The target was an ArsR family transcriptional regulator from Halobacteria, possibly a single domain of the full protein. Its site combined a helical surface with an adjoining stretch of strand and loop, where hydrophobic side chains lay among acidic ones. All structures and effects on binding came from a model, and none was tested experimentally.

Target sequence: MSVTRRDVLEELERQSDASTGKRTSVESLADALAADERTVREQLDGLESCALADIDANGRVRITVTGEELLALDLDEMIVVDAEVTDRG

Starting nanobody: QVQLQESGGGLVQAGGSLRLSCAASGSTFNIIRRGWYRQAPGKEREFVAGISLLGRTEYADSVKGRFTISRDNDTVYLQMNSLKPEDTAVYYCAALKIILGPGNRLRMYWGQGTQVTVSS

Folding the sequences together gives this model.
Amino acid sequence: MSVTRRDVLEELERQSDASTGKRTSVESLADALAADERTVREQLDGLESCALADIDANGRVRITVTGEELLALDLDEMIVVDAEVTDRG
Amino acid sequence: QVQLQESGGGLVQAGGSLRLSCAASGSTFNIIRRGWYRQAPGKEREFVAGISLLGRTEYADSVKGRFTISRDNDTVYLQMNSLKPEDTAVYYCAALKIILGPGNRLRMYWGQGTQVTVSS
């Protein structure tokens, strides 16, 4: 299954809420996306590296306020790319 | 190219307060999130607090009610109250920037960190 980081972010917005802190599981996201859990977890790690998703110690996940705002931007081809951390500023 | 410079770290007794600052310079256009992370020895870096482009804030459960993130132009602050020994860590500020172009990208920029030590 080819599931993009944007696909995962959009589904995460449907199943979680930055304001209330409501979380979901990797399993629930994978079911809704008809995708393999391992693939969804990889995409979530990428989203977390860019602060678009928040994964707690129990592995539950929610969208961040920035993730919600990014989806509200009408940017063609905006796909979360896991940019390597290249500089220590 | 964004340069981030933290300041305000130090040694403080449990129950005390510190205020961290993070100044951003360079190409600061399209920054959509500023935040603070921390890393204690032997642990992975963890999220502490974030502030979005629209000024919405988020906090790790472990710091809610004690820490406050705020922003004034290019400087972001972390007010840390009721500090505990468990808050001892190097604190890093971060900025998330949209890099516009073919295949728009997101890039996270990091400061070099400032040490916070909370003694019991």
């Amino acid at each position: 299954m080819s599931v993009t980081r944007r696909d995962v972010l959009e589904e995460l917005e449907r199943q979680s809420d930055a304001s209330t802190g409501k979380r979901t599981s990797v399993e629930s996201l994978a079911d809704a996306l008809a995708a393999d859990e391992r693939t969804v977890r990889e995409q979530l790690d990428g989203l977390e590296s860019c602060a678009l998703a928040d994964i707690d110690a129990n592995g539950r996940v929610r969208i961040t306020v920035t993730g919600e705002e990014l989806l509200a931007l009408d940017l063609d081809e905006m796909i979360v790319v896991d940019a390597e951390v290249t500089d220590r500023g | 190219q964004v340069q981030l410079q933290e300041s305000g770290g130090g040694l403080v007794q449990a129950g005390g307060s510190l205020r961290l600052s993070c100044a951003a310079s360079g190409s600061t256009f399209n920054i959509i999130r500023r935040g603070w992370y921390r890393q204690a020895p032997g642990k992975e870096r963890e999220f502490v607090a974030g502030i979005s482009l629209l000024g919405r804030t988020e906090y790790a459960d472990s710091v809610k009610g004690r820490f406050t993130i705020s922003r004034d132009n290019d400087t972001v602050y972390l007010q840390m109250n009721s500090l505990k020994p468990e808050d001892t860590a190097v604190y890093y500020c971060a900025a998330l920037k949209i890099i516009l172009g073919p295949g728009n990208r997101l890039r996270m920029y990091w400061g070099q960190g400032t040490q916070v030590t909370v003694s019991s």

Residues are numbered sequentially along each chain, without an antibody scheme. Initially, the nanobody's CDR1 and CDR2 loops lay mainly against target residues Thr64 to Glu69, while CDR3 reached from target Cys50 to Asp87. Each variant was built on and compared with the parent sequence, meaning the best design up to that point. Throughout, mutated residues belong to the nanobody and the partners they touch to the target.

The first variant changed asparagine 104 to aspartate and arginine 107 to tyrosine, both in CDR3. Asn104 had only grazed Leu75 and Glu77 to Ile79, whereas Arg107 formed a salt bridge with Asp87. The pair was predicted to impair binding. Asp104 remained marginal and Tyr107 rested on Glu84. Losing a positive charge while adding a negative one probably suited this acidic stretch poorly.

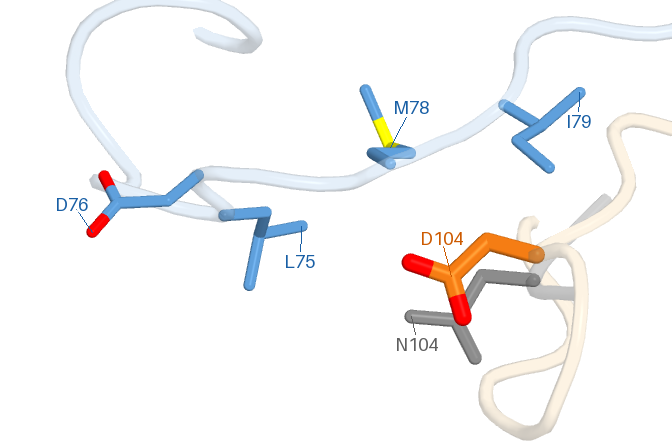
Asparagine 104 to aspartate near target Leu75, Asp76, Met78 and Ile79, with the old side chain gray, the new one orange and the target's residues blue. Only one of the repeated predictions is pictured each time, with dashes for its possible hydrogen bonds; only those that persist from model to model count as bonds in the text.

Arginine 33 to alanine was next combined with glutamate 58 to tyrosine. In CDR1, Arg33 lay against Ala51 and hydrogen-bonded to Thr66; in CDR2, Glu58 paired with Arg62 and contacted Thr64 and Val65. This variant was expected to be a much weaker binder. It could not be placed reliably on the target, and the loss of either set of contacts might have been responsible.

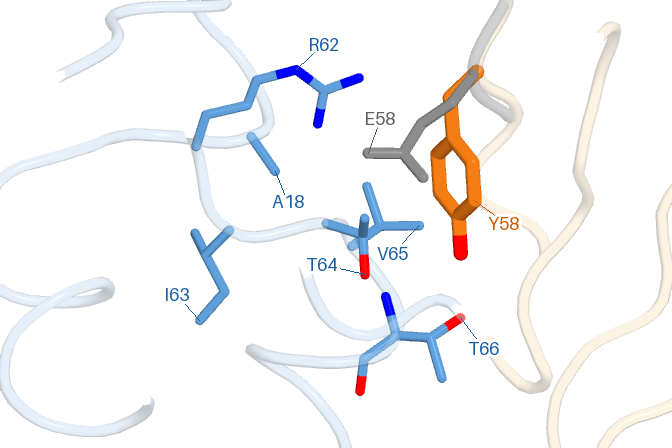
Glutamate 58 to tyrosine, overlaid on the parent's pose, near target Arg62, Thr64 and Val65.

Arginine 33 to lysine, made alone, kept the positive charge beside Ala51 and Thr66. It was predicted to impair binding severely. No dependable complex emerged, suggesting that charge alone did not satisfy this position.

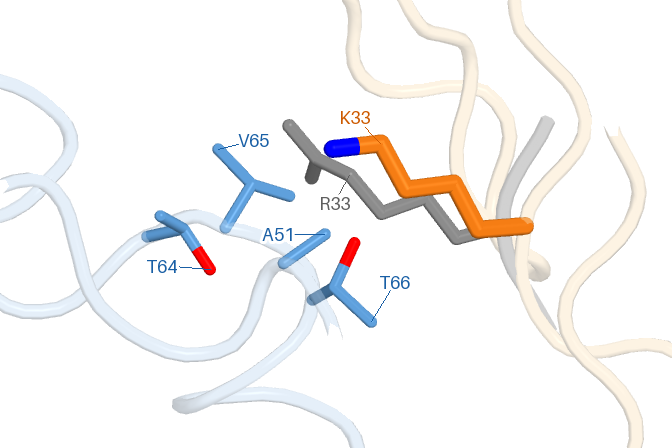
Arginine 33 to lysine beside target Ala51 and Thr66.

Arginine 33 to leucine placed a hydrocarbon side chain by the same two residues. The variant was expected to be a stronger binder and became the parent sequence. Leu33 only brushed Ala51 and Thr66, but the nanobody's Ile32 gained Leu70 while its Leu106 left Cys50 and Leu52. A compact, uncharged residue may have let CDR1 settle more comfortably against the helix.

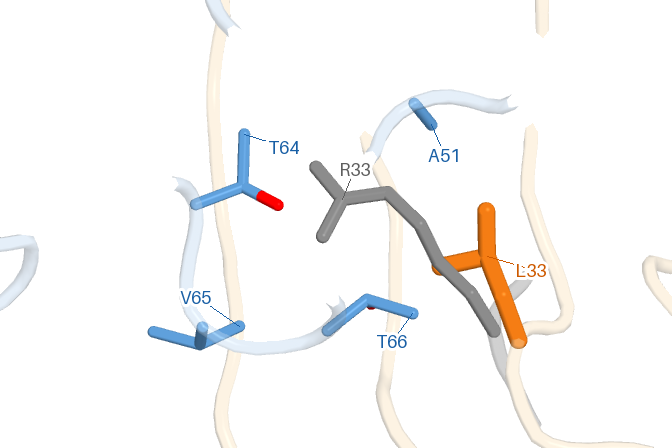
Arginine 33 to leucine beside target Ala51 and Thr66.

Three CDR3 mutations followed: leucine 100 to arginine, leucine 106 to valine and methionine 108 to leucine. Leu100 had skimmed Leu75, Leu106 touched Leu70 and made backbone hydrogen bonds with Val80 and Asp82, and Met108 lay on Cys50. Together they were predicted to improve binding, and all were carried forward. Arg100 stayed peripheral and Leu108 met Ala83. Val106 nestled against Leu70, Met78 and Val80, its backbone now pairing with Ile79 and Val81. The nanobody framework also engaged, Tyr37 with target Ser49 and Phe47 with target Ala51. Valine's preference for extended backbones may have favored the new pairing, although no mutation could be credited individually.

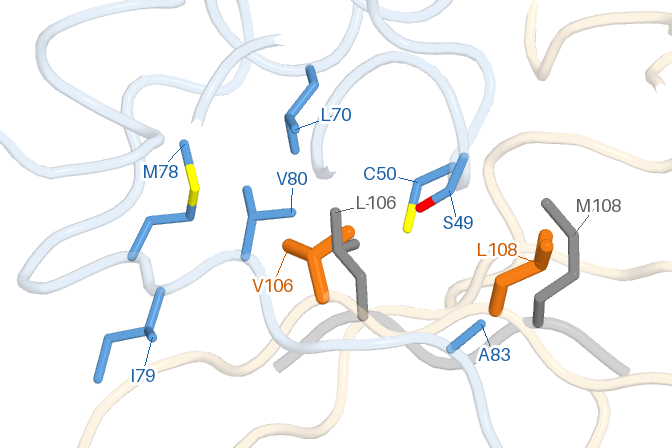
Leucine 106 to valine and methionine 108 to leucine among target Cys50, Leu70, Met78, Val80 and Ala83.

Isoleucine 32 to arginine and leucine 108 to threonine altered residues that rested on Thr66 and Leu70, and on Ala83, respectively. A much weaker binder was expected. The model found no convincing arrangement, perhaps because two nonpolar contacts had been given to charged or polar groups.

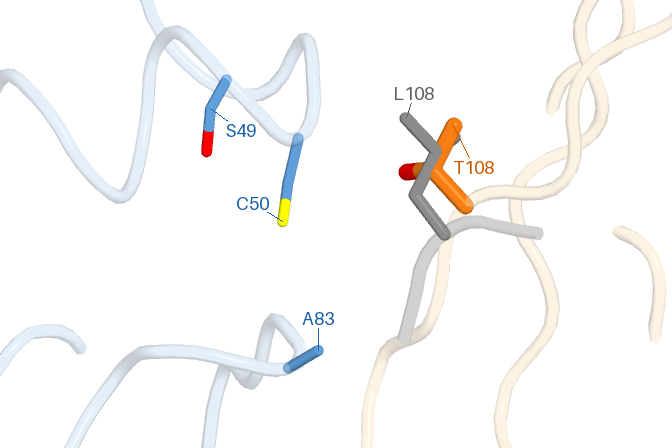
Leucine 108 to threonine near target Ser49, Cys50 and Ala83.

Another variant changed threonine 28 to isoleucine and serine 52 to threonine. Thr28 had no lasting contact, and Ser52 hydrogen-bonded to Glu69. These mutations were predicted to improve binding, and both entered the parent sequence. Ile28 remained free, while Thr52 kept the hydrogen bond and added packing against Val65, Thr66 and Glu69. The nanobody's Leu33 also settled onto Thr66, and its Arg107 formed a salt bridge with Glu84. The extra methyl group at position 52 was the likelier cause, though it was not tested alone.

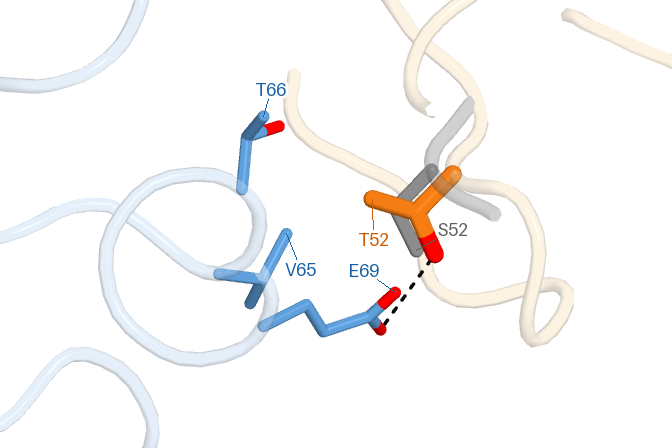
Serine 52 to threonine against target Val65, Thr66 and Glu69.

Leucine 33 to glutamine then revisited the contact with Thr66. The result was expected to be a weaker binder. Gln33 still touched Thr66 and added a hydrogen bond to it, while the nanobody's Gln112 lost Arg88. The new bond possibly failed to repay the cost of removing water from an amide, consistent with leucine also outperforming arginine and lysine here.

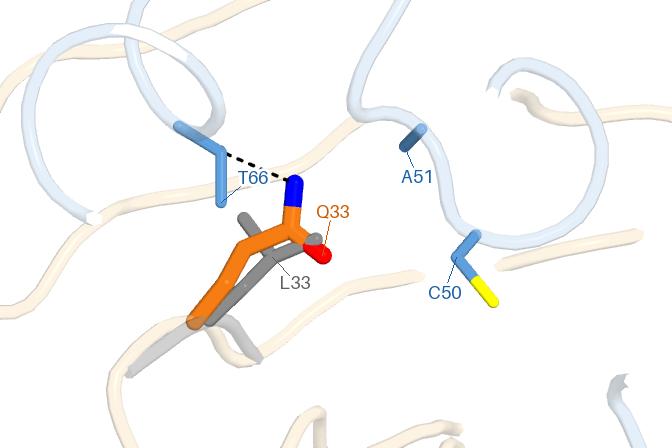
Leucine 33 to glutamine near target Cys50, Ala51 and Thr66.

Arginine 105 to asparagine was paired with leucine 108 to asparagine. Arg105 lay along Val81, and Leu108 now contacted Cys50 and Ala83 and paired through its backbone with Glu84. The combination was predicted to impair binding greatly. The nanobody shifted, Asn105 had no stable partner, and Asn108 bonded instead to the Ser49 backbone. The nanobody's Asn104 also lost its backbone partners, suggesting that the short polar side chains could not hold CDR3 along the target strand.

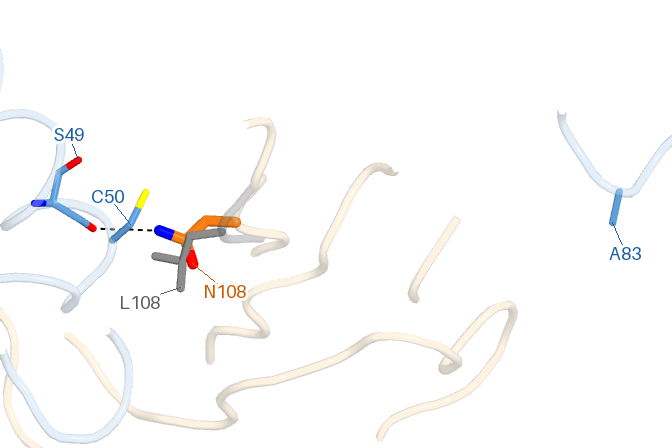
Leucine 108 to asparagine among target Ser49, Cys50 and Ala83.

Isoleucine 32 to leucine, isoleucine 98 to tyrosine and tyrosine 109 to glutamine were introduced together. The original residues touched Leu70, Leu75, and Glu84 with Thr86, respectively. This variant was expected to be a far weaker binder. In an altered pose, Leu32 kept Leu70, Tyr98 reached Leu70 and hydrogen-bonded to Asp74, and Gln109 made only glancing contacts. The nanobody's Asn104 lost its hold on Leu75 to Glu77, so the new bond may have come at the expense of established ones.

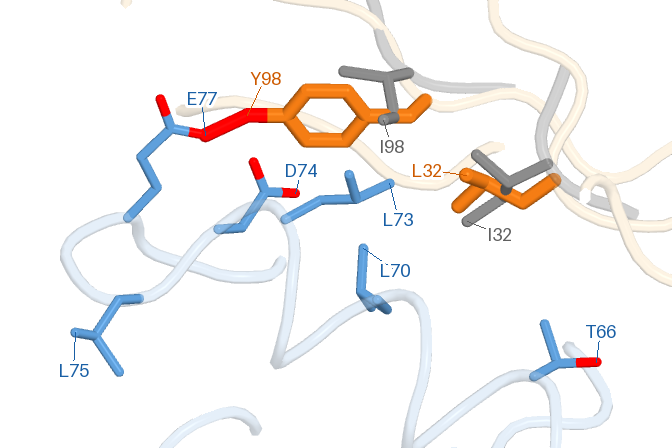
Isoleucine 98 to tyrosine and isoleucine 32 to leucine near target Leu70, Asp74 and Leu75.

Leucine 33 to phenylalanine and valine 106 to leucine enlarged the residue on Thr66 and the one among Leu70, Met78 and Val80. Binding was predicted to be heavily impaired. Phe33 gained Ala51, but the nanobody's Tyr37 and Phe47 lost that residue, as though displaced by the ring. Leu106 gave up Met78 and the backbone pairing with Ile79 and Val81. Either enlargement could have caused crowding.

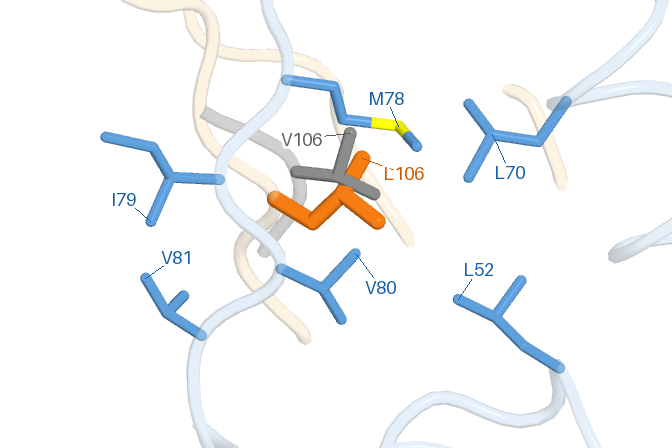
Valine 106 to leucine near target Leu70, Met78 and Val80.

Isoleucine 32 to valine, leucine 54 to alanine and leucine 96 to phenylalanine resized the residues on Leu70, on Glu69, and on Cys50 and Leu52, respectively. The expectation was a much weaker binder. With no trustworthy complex to inspect, lost packing could not be distinguished from a clash of the new ring.

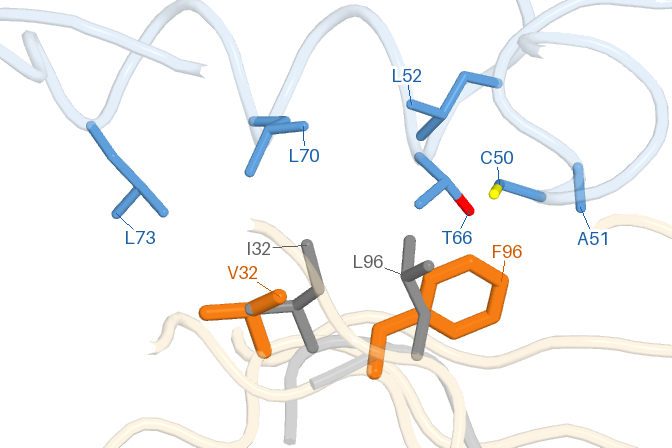
Leucine 96 to phenylalanine and isoleucine 32 to valine near target Cys50, Leu52 and Leu70.

Valine 106 to phenylalanine was combined with arginine 107 to asparagine. Val106 occupied its hydrophobic niche, while Arg107 lay on Val81, bonded to the Asp82 backbone and paired with Glu84. These changes were predicted to impair binding sharply. The nanobody moved, Phe106 contacted Leu52 and Leu70 without the strand pairing, and Asn107 found no steady partner. Excess bulk and the missing salt bridge were both plausible causes.

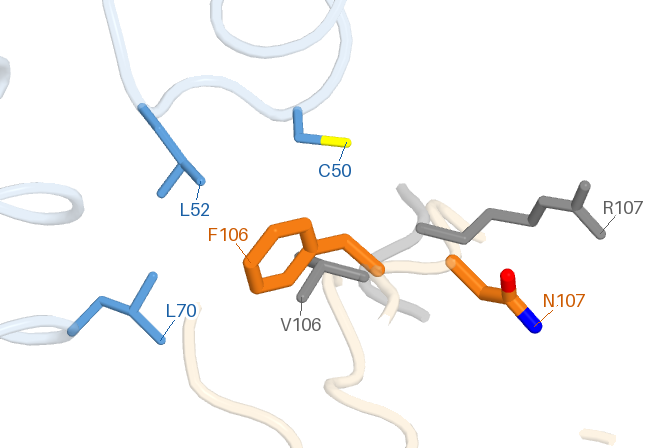
Valine 106 to phenylalanine and arginine 107 to asparagine, with the parent overlaid on the variant's pose, near target Cys50, Leu52 and Leu70.

Arginine 105 to methionine accompanied leucine 108 to asparagine, again changing the residues on Val81 and on Cys50 and Ala83. The variant was expected to be a far weaker binder. Met105 preserved the Val81 contact, but Asn108 again traded its packing and backbone pairing for a bond to Ser49. This recurrence pointed to position 108, although both variants carrying Asn108 also lacked the charge of Arg105.

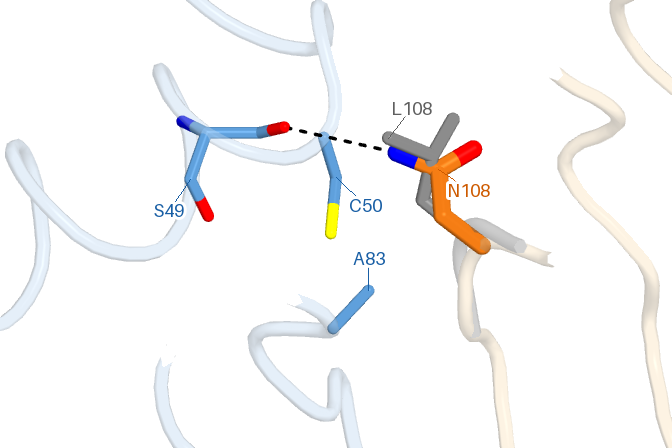
Leucine 108 to asparagine beside target Ser49, Cys50 and Ala83.

A further variant carried leucine 33 to methionine, arginine 56 to asparagine and valine 106 to tyrosine. Leu33 touched Thr66, Arg56 engaged Ser19, Val65 and Glu68, and Val106 lay against the strand. The set was predicted to impair binding substantially. The pose changed: Met33 retained Thr66, Asn56 bonded to Glu69 with no salt bridge to Glu68, and Tyr106 left the strand, touching Leu52 and Leu70. Its resemblance to Phe106 suggested that an aromatic ring did not fit valine's niche.

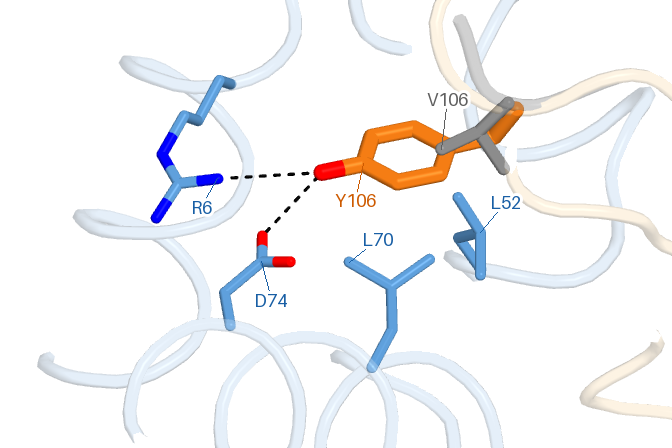
Valine 106 to tyrosine, with the parent overlaid on the variant's pose, near target Leu52, Leu70 and Asp74.

Asparagine 104 to proline changed a residue that rested on Leu75 and hydrogen-bonded to the backbones of Asp76, Glu77 and Ile79. This single mutation was expected to give a much weaker binder. Pro104 touched Ile79 and paired with Val80 instead, while the nanobody's Leu96, Ile98 and Val106 each lost a hydrophobic partner. Proline lacks both a backbone NH and a side-chain amide, so it probably could not sustain the original network.

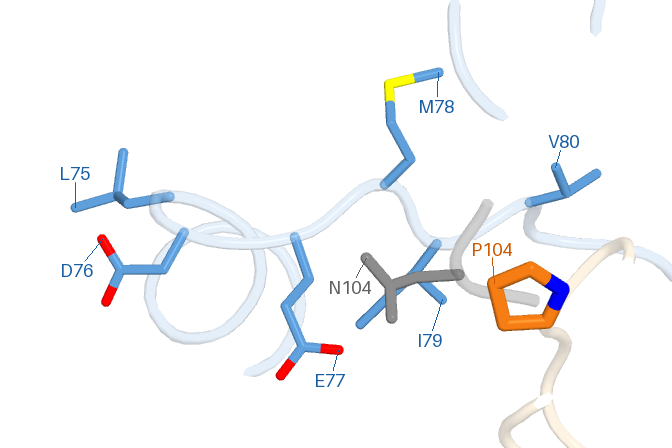
Asparagine 104 to proline along target Leu75 to Val80.

The best design overall was the parent sequence carrying Ile28, Leu33, Thr52, Arg100, Val106 and Leu108. It was expected to be a much stronger binder than the starting nanobody, and its interface was modelled with confidence.

Final nanobody: QVQLQESGGGLVQAGGSLRLSCAASGSIFNIILRGWYRQAPGKEREFVAGITLLGRTEYADSVKGRFTISRDNDTVYLQMNSLKPEDTAVYYCAALKIIRGPGNRVRLYWGQGTQVTVSS

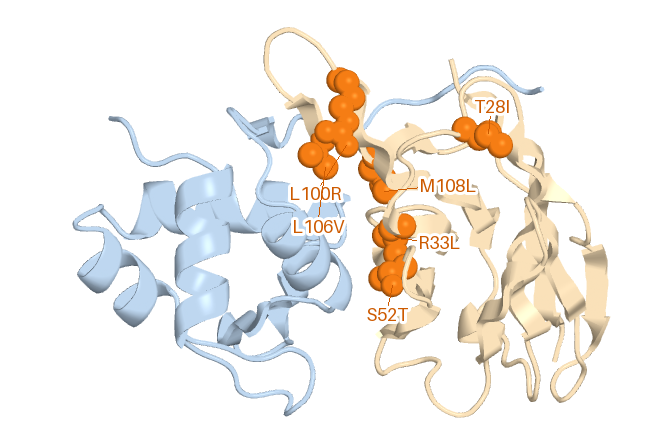
The final complex, with the target pale blue, the nanobody pale orange and the side chains that differ from the start as orange spheres.

The predictions favored a binder whose CDR3 and following framework ran alongside target Glu77 to Thr86, joined by backbone hydrogen bonds from positions 104, 106, 108 and 110. The preferred side chains there were asparagine at 104, a small branched valine at 106 for target Leu70, Met78 and Val80, and leucine at 108 for target Cys50 and Ala83. On the helical surface, they were nonpolar leucine at 33 and threonine at 52, around target Thr66 and Glu69. The favored design also retained aliphatic residues at 32, 96 and 98 and salt bridges from its Arg56, Glu58 and Arg107 to target Glu68, Arg62 and Glu84, although these positions were only mutated in combination. The predictions argued against proline at 104 and charged or polar residues at 33 and, less directly, against aromatic rings at 106, polar residues at 108 and added negative charge in CDR3.